The target is cytochrome c-552 from Thermus thermophilus.

Target sequence: QADGAKIYAQCAGCHQQNGQGIPGAFPPLAGHVAEILAKEGGREYLILVLLYGLQGQIEVKGMKYNGVMSSFAQLKDEEIAAVLNHIATAWGDAKKVKGFKPFTAEEVKKLRAKKLTPQQVLAERKKLGLK

Starting nanobody binder, numbered sequentially along the chain: ELQLVESGGGLVQAGGSLTVSCAASGFTISDFIMGWSRQAPGKERELVAAIVTGGSTGYADTVKGRFTISRDNAKNTLYLQMNSLKPEDTAMYYCAALDPNWPPSNKYGFQYWGQGTQVTVSG

Folding the sequences together gives this model.
Amino acid sequence: QADGAKIYAQCAGCHQQNGQGIPGAFPPLAGHVAEILAKEGGREYLILVLLYGLQGQIEVKGMKYNGVMSSFAQLKDEEIAAVLNHIATAWGDAKKVKGFKPFTAEEVKKLRAKKLTPQQVLAERKKLGLK
Amino acid sequence: ELQLVESGGGLVQAGGSLTVSCAASGFTISDFIMGWSRQAPGKERELVAAIVTGGSTGYADTVKGRFTISRDNAKNTLYLQMNSLKPEDTAMYYCAALDPNWPPSNKYGFQYWGQGTQVTVSG
């Protein structure tokens, strides 16, 4: 059974156990996930980041980040869903989002066919109206 | 083959400064996410500074304002300038690299590690 908190250990070296990242190098997840989920298409974007990675300049909570996040496509669909559910709930982000529903493996499976590059994932972020 | 070799550690008085270096071979450091982690006796290894492929830098709260990470791409060398050193900065300092094409597999995040260089802050 997928355990999102256990899987998050692979993320914590960069994003830290508290989800705050290292400002300037690794963006926070805590608080920012709620901003993403508030956008139409935000759930799909989060899945795409894990499936295909993310490369290029973004802005999170007023700070710029210009780097690369690796693809985690080797994780199973249920594992990606589980870690996203951990990320969404561990620091209160889901409570800030009206009508939040848990991520499902089916959502992840649907998006594996897209075959995006990390630069194309950045373009998806920009389509949401995020910097 | 990827190698990271730290140097420059030593004994320094509290309030002093020290620069540690990490010579990298087998890869181009600007293509990797580079970092400095430290491990004090009885503590887990902690990331104190990182520089990402695009050049952005970040610091743990415990060292922010005192430490500076930098790289010299021509020399393929990573640096950590440590100012205003405190006894609690005493630790083995490790150079670390993460190839962004490969996901991390452990809680320390980085795939490649040097042997470390000891920094001891007295007083």

All structures and binding outcomes here are computed predictions, not laboratory measurements.

## Trial 1: Position 106

What happens on changing the binder's asparagine 106 to lysine, in the CDR3 loop?

Computed binding goes down. Asn106 only grazes target Ala9 and Gln10. The longer lysine rests against Gln10, but the loop loses hydrogen bonds to target Ser70 and Gly13. The starting design remains the parent sequence, the best so far, on which each trial builds.

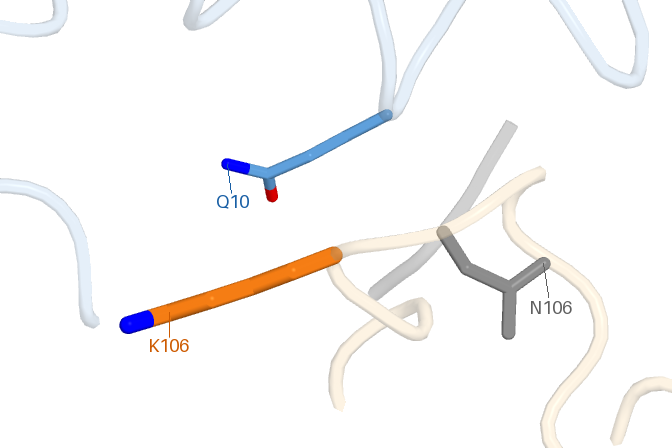
Asparagine 106 to lysine beside target Gln10, with the old side chain gray, the new one orange and the target blue. Each close-up shows one of several predicted models, with close polar atoms joined by dashes; the text counts only contacts that most of the models share.

## Trial 2: Position 53

Does threonine 53 to valine, in CDR2, matter?

Computed binding holds about level, and the change is not kept. Thr53 merely brushes target Gly67 and Val68, and valine makes no lasting contact, so the lost hydroxyl probably contributes little.

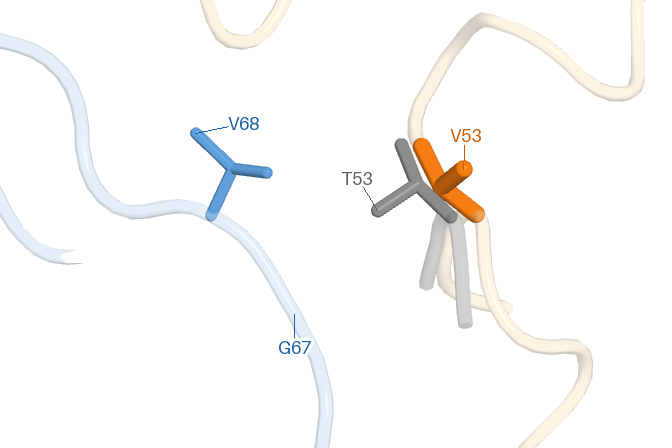
Threonine 53 to valine near target Gly67 and Val68.

## Trial 3: Positions 99, 102 and 107

How does CDR3 take aspartate 99 to leucine, tryptophan 102 to alanine and lysine 107 to valine?

Together they are expected to hurt. Ala102 keeps the backbone hydrogen bond to target Ser70, but Val107 loses the one to target Gly13, and Leu99 finds no steady partner. The binder shifts, and no single change can be blamed.

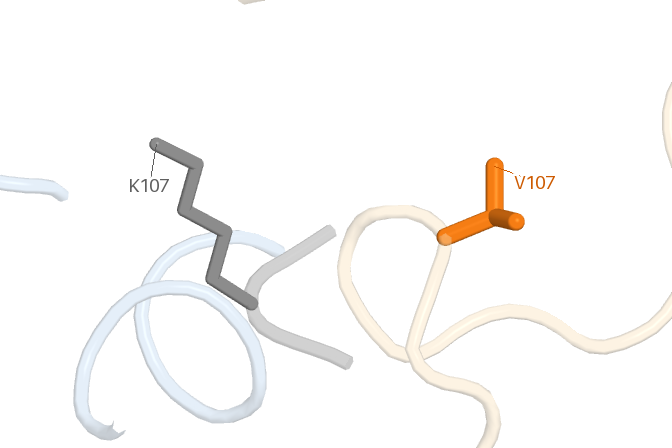
Lysine 107 to valine, with the old binder overlaid on the new pose and no target residue close enough to draw.

## Trial 4: Position 100

What does proline 100 to leucine do in CDR3?

It lowers computed binding. Leucine preserves the contacts with target Val68 and Ser70, but binder Trp102 loses its hydrogen bond to Ser70, while binder Ser56 gains one to target Asn66. Proline's rigid ring may help hold the loop in shape.

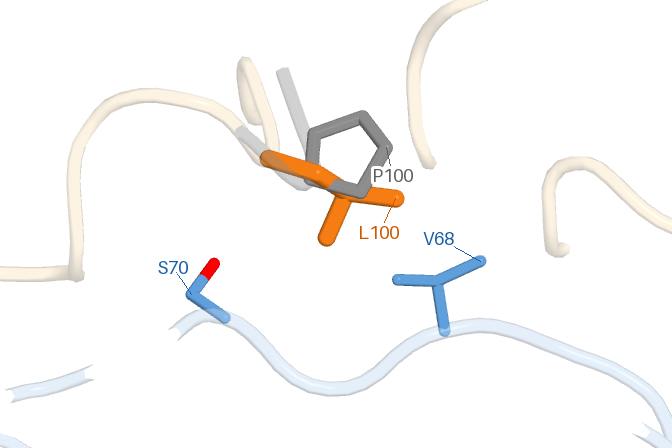
Proline 100 to leucine beside target Val68 and Ser70.

## Trial 5: Position 101

What follows from asparagine 101 to tyrosine, in CDR3?

Computed binding goes up. Asn101 hardly reaches target Ser70, whereas tyrosine hydrogen-bonds to target Gln55 and lies against Val68. Its ring and hydroxyl seem to suit this mix of nonpolar and polar surface. Binder Pro100 now bonds to target Ser70 backbone to backbone. Tyr101 joins the parent sequence.

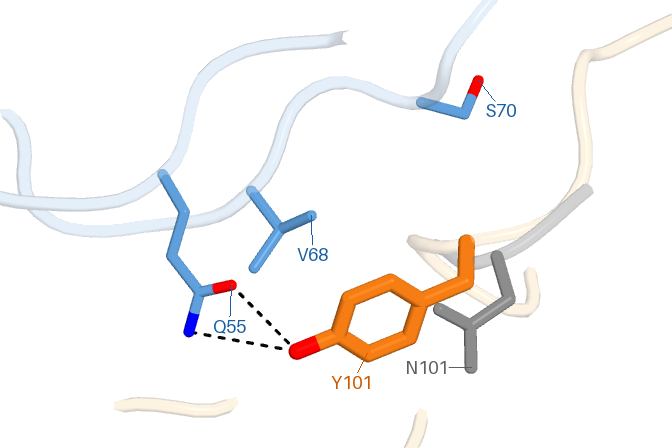
Asparagine 101 to tyrosine among target Gln55, Val68 and Ser70.

## Trial 6: Positions 54, 102 and 106

What if glycine 54 to serine in CDR2 accompanies tryptophan 102 to leucine and asparagine 106 to proline in CDR3?

Computed binding is about unchanged, so the parent sequence stays. Ser54 gains a hydrogen bond to target Asn66, while positions 102 and 106 remain marginal. Binder Tyr101 and Pro103 lose their packing against target Val68 and Phe72, respectively, perhaps cancelling the gain.

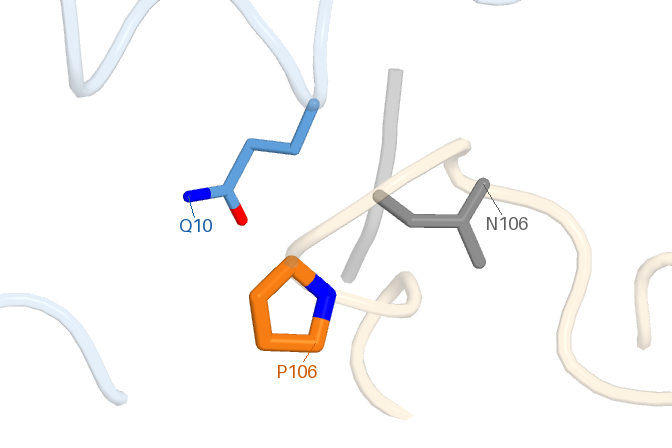
Asparagine 106 to proline near target Gln10.

## Trial 7: Position 103

How does proline 103 to serine fare in CDR3?

This change is expected to hurt. Proline lies against target Phe72 and Gln74; serine keeps the first contact and hydrogen-bonds to Gln74. However, binder Ala50 leaves target Phe26, and binder Pro100 no longer pairs with the backbone of target Ser70. A looser loop may outweigh the new bond.

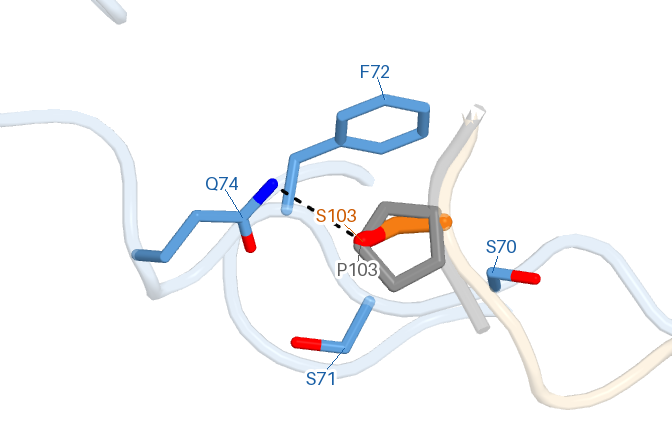
Proline 103 to serine beside target Ser70, Ser71, Phe72 and Gln74.

## Trial 8: Position 54

What does glycine 54 to serine, in CDR2, do alone?

It raises computed binding. Glycine has no steady contact, while serine nestles against target Asn66 and hydrogen-bonds to its backbone. The small polar side chain appears to add an anchor without costing other contacts. Ser54 joins Tyr101 in the parent sequence.

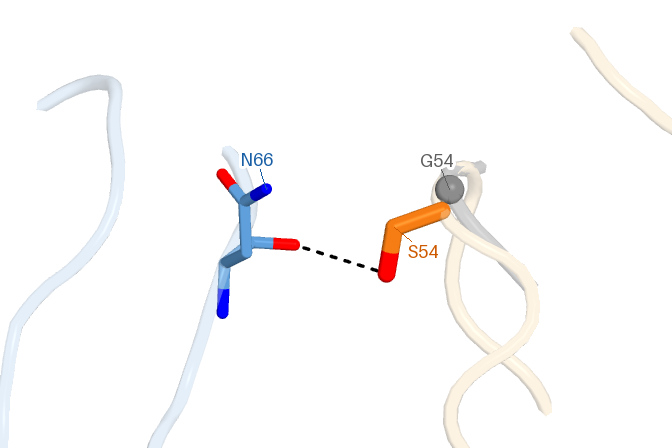
Glycine 54 to serine beside target Asn66.

## Trial 9: Positions 54, 107 and 109

What comes of serine 54 to histidine in CDR2, with lysine 107 to isoleucine and glycine 109 to asparagine in CDR3?

Computed binding goes down sharply. In the parent sequence, Ser54 and Lys107 hydrogen-bond to target Asn66 and Gly13, respectively. The variant cannot be placed reliably on the target, so its contacts offer no explanation.

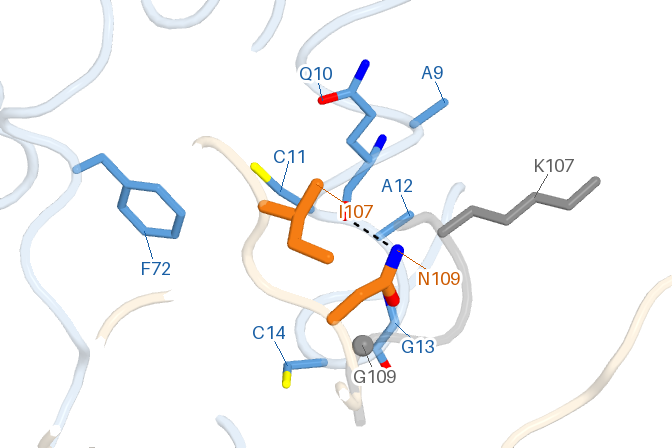
Glycine 109 to asparagine and lysine 107 to isoleucine near target Ala9 through Cys14 and Phe72.

## Trial 10: Position 104

What is the effect of proline 104 to phenylalanine, in CDR3?

It is expected to hurt badly. Proline sits against target Phe72, but the larger aromatic ring settles on target Gln74 instead, and binder Pro103 loses its own contact there. Proline's compact shape and constrained backbone probably fit this spot better.

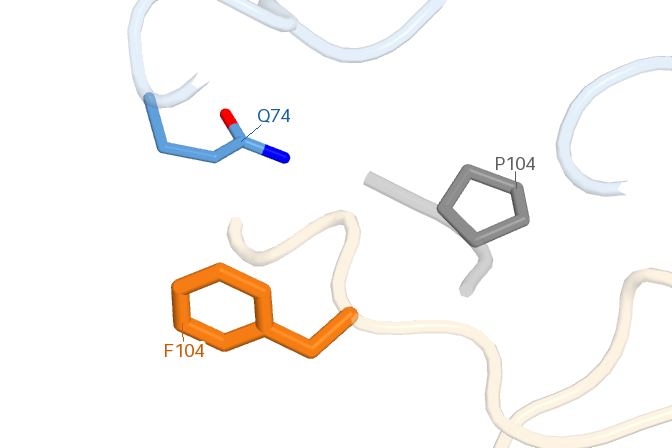
Proline 104 to phenylalanine near target Gln74, with the old binder overlaid on the new pose.

## Trial 11: Positions 56, 103 and 104

How about serine 56 to leucine in CDR2, plus proline 103 to asparagine and proline 104 to methionine in CDR3?

Computed binding falls steeply. Leu56 reaches target Tyr65, Asn103 hydrogen-bonds to target Ser70, Ser71 and Gln74, and Met104 touches target Cys11, Cys14 and Phe72. Yet binder Ile33 and Ala50 leave target Phe26, and binder Ser54 loses its hydrogen bond. The new contacts apparently cannot replace the old ones.

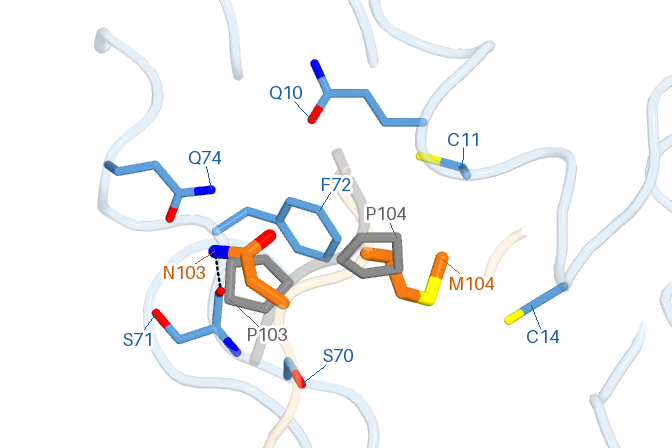
Proline 103 to asparagine and proline 104 to methionine near target Cys11, Cys14, Ser70, Ser71, Phe72 and Gln74.

## Trial 12: Position 50

Does alanine 50 to tryptophan, in CDR2, help or hurt?

It is expected to hurt greatly. Alanine's methyl group meets target Phe26. Tryptophan also touches target Ile22 and Ala25, but the binder adopts a different pose, suggesting that the original arrangement has no room for it.

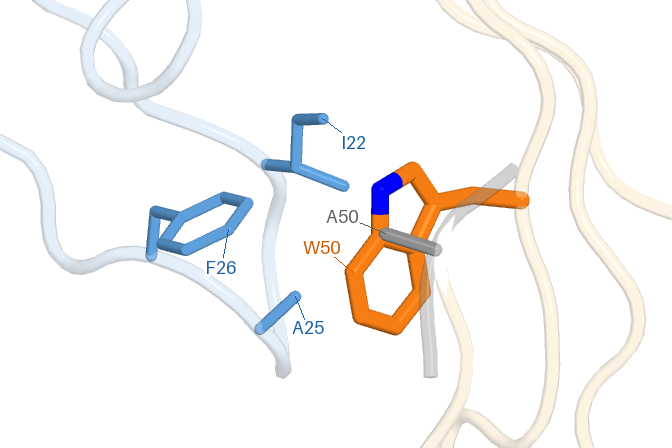
Alanine 50 to tryptophan beside target Ile22, Ala25 and Phe26.

## Trial 13: Positions 54, 107 and 108

What results from serine 54 to asparagine in CDR2, with lysine 107 to isoleucine and tyrosine 108 to serine in CDR3?

Computed binding drops a long way. Asn54 retains the hydrogen bond to target Asn66, and Ser108 makes only glancing contacts. The backbone at 107 switches partners from target Gly13 to Gln10, and binder Pro103 leaves target Phe72 and Gln74, suggesting a displaced CDR3.

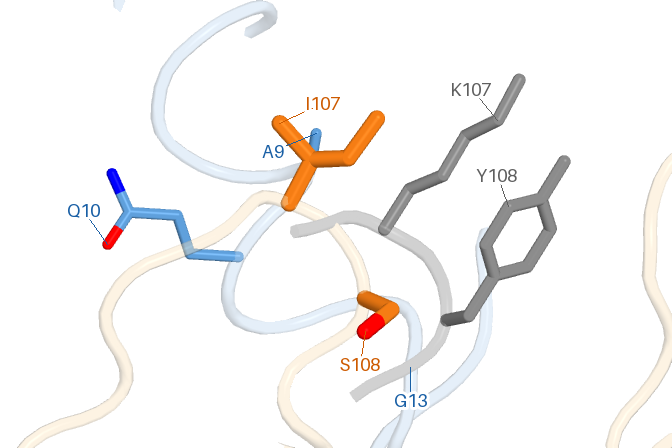
Lysine 107 to isoleucine and tyrosine 108 to serine near target Ala9, Gln10 and Gly13.

## Trial 14: Positions 33, 101 and 106

What happens with isoleucine 33 to methionine in CDR1, alongside tyrosine 101 to serine and asparagine 106 to tyrosine in CDR3?

Computed binding goes down. Position 33 trades target Phe26 for Val68. Ser101, presumably too short, loses tyrosine's contacts with target Gln55 and Val68. Tyr106 gains packing against target Gln10, which apparently does not compensate.

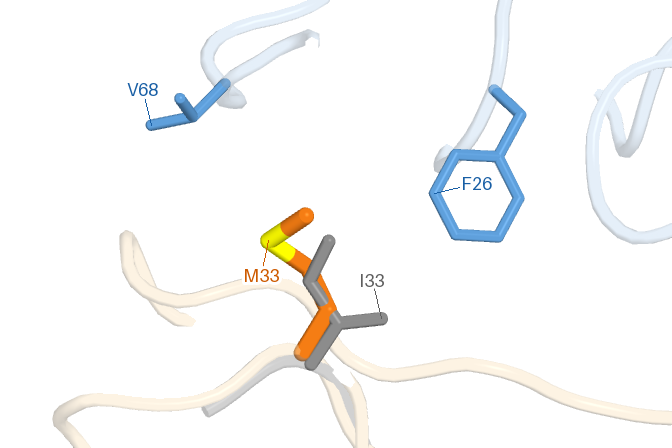
Isoleucine 33 to methionine near target Phe26 and Val68.

## Trial 15: Positions 102, 106 and 107

How does CDR3 respond to tryptophan 102 to leucine, asparagine 106 to lysine and lysine 107 to arginine?

Computed binding dips slightly. The Leu102 backbone bonds to target Ser70 and Lys106 meets target Gln10, but Arg107 loses lysine's contacts with target Ala9 and Gly13. Lys106 alone also costs the Gly13 bond in trial 1, so arginine may not be the cause.

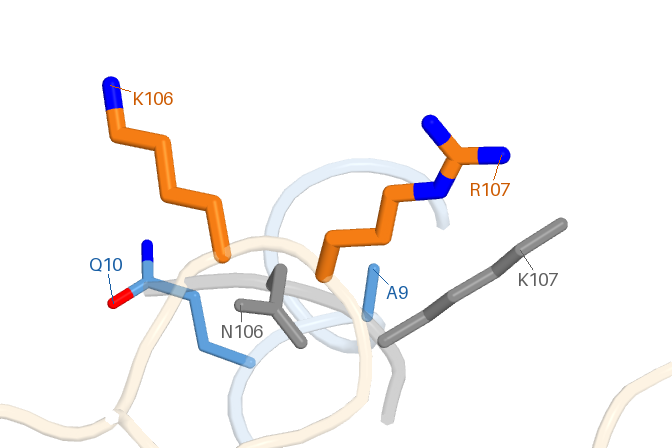
Asparagine 106 to lysine and lysine 107 to arginine near target Ala9 and Gln10.

## Trial 16: Positions 52, 100 and 109

What about valine 52 to serine in CDR2, with proline 100 to leucine and glycine 109 to serine in CDR3?

The set is expected to hurt severely. In the parent sequence, Val52 meets target Ala25, and Pro100 holds target Val68 and Ser70. No dependable pose emerges to explain the loss, though Leu100 is already unfavorable alone.

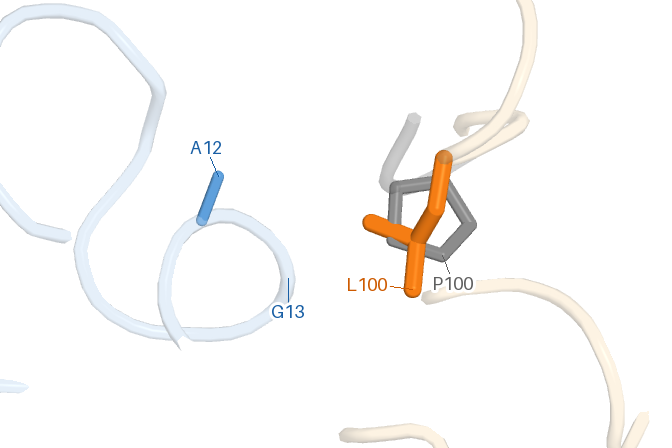
Proline 100 to leucine near target Ala12 and Gly13, with the old binder overlaid on the new pose.

## Trial 17: Positions 101, 104 and 105

What do tyrosine 101 to lysine, proline 104 to arginine and serine 105 to arginine do in CDR3?

They send computed binding far down. Arg105 gains contacts with target Ala9 and Gln10, but Lys101 gives up target Gln55 and Val68, and Arg104 leaves target Phe72. Flexible, charged side chains are probably poor substitutes for rings on this largely nonpolar surface.

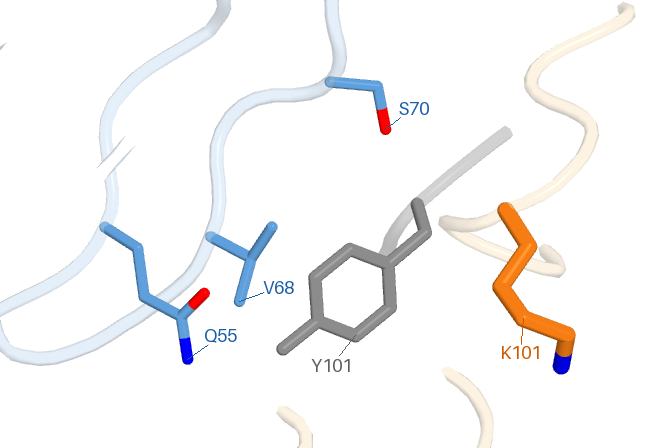
Tyrosine 101 to lysine near target Gln55, Val68 and Ser70.

## Trial 18: Position 33

How does isoleucine 33 to phenylalanine fare in CDR1?

Computed binding declines. Both side chains touch target Phe26, and binder Val52 and Phe110 now join in. However, the hydrogen bonds to target Asn66 and Gly13 disappear, perhaps because the bulkier ring nudges the binder off those anchors.

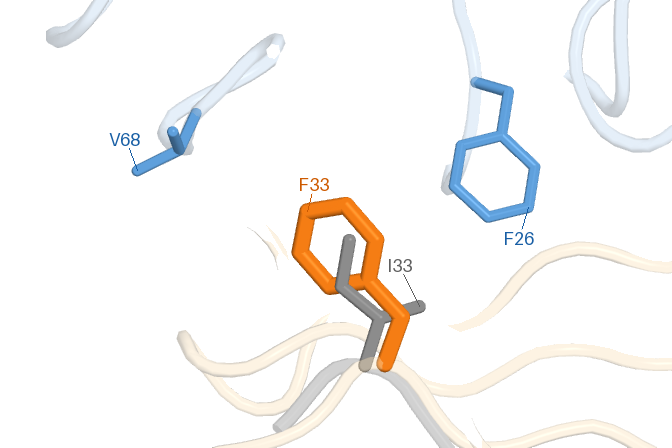
Isoleucine 33 to phenylalanine near target Phe26 and Val68.

## Trial 19: Positions 102, 107 and 111

What follows from tryptophan 102 to threonine, lysine 107 to arginine and glutamine 111 to histidine, all in CDR3?

Computed binding goes up slightly, and all three enter the parent sequence. Thr102 skims target Ser70 as tryptophan does, Arg107 keeps the backbone bond to target Gly13 without lysine's packing against Ala9, and position 111 still has no steady partner. These contacts do not explain the gain.

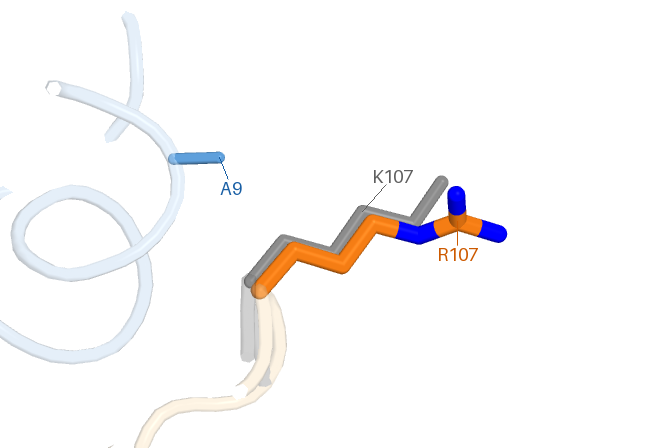
Lysine 107 to arginine near target Ala9.

## The resulting design

The best design carries Ser54, Tyr101, Thr102, Arg107 and His111. Its computed binding is far above that of the start, and its interface is predicted with confidence.

Final sequence: ELQLVESGGGLVQAGGSLTVSCAASGFTISDFIMGWSRQAPGKERELVAAIVTSGSTGYADTVKGRFTISRDNAKNTLYLQMNSLKPEDTAMYYCAALDPYTPPSNRYGFHYWGQGTQVTVSG

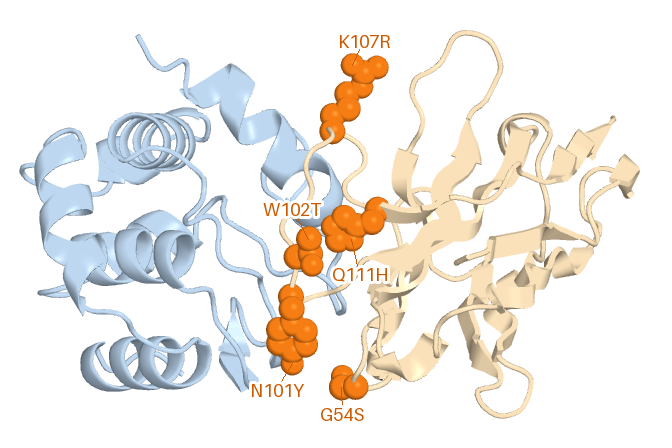
The final complex, with the target pale blue, the binder pale orange and side chains that differ from the start as orange spheres.

## What this target wants

The predictions favor a nonpolar cradle for target Ile22, Ala25 and Phe26, made of binder Ile33, Ala50, Val52 and framework Leu47. Modest size seems to matter, since an aromatic ring at 33 or 50 lowers computed binding.

In CDR3, they favor prolines at 100, 103 and 104, lying along target Val68, Ser70, Phe72 and Gln74, and a tyrosine at 101 spanning target Gln55 and Val68. In CDR2, a small polar serine at 54 reaches the backbone of target Asn66. Position 107 bonds to target Gly13 through its backbone, which either lysine or arginine can support. Valine and isoleucine there appear only in unfavorable combinations, while positions 53 and 102 look more tolerant.

The predictions argue against replacing those prolines, crowding target Phe26, or adding new contacts at the expense of the established packing and backbone hydrogen bonds.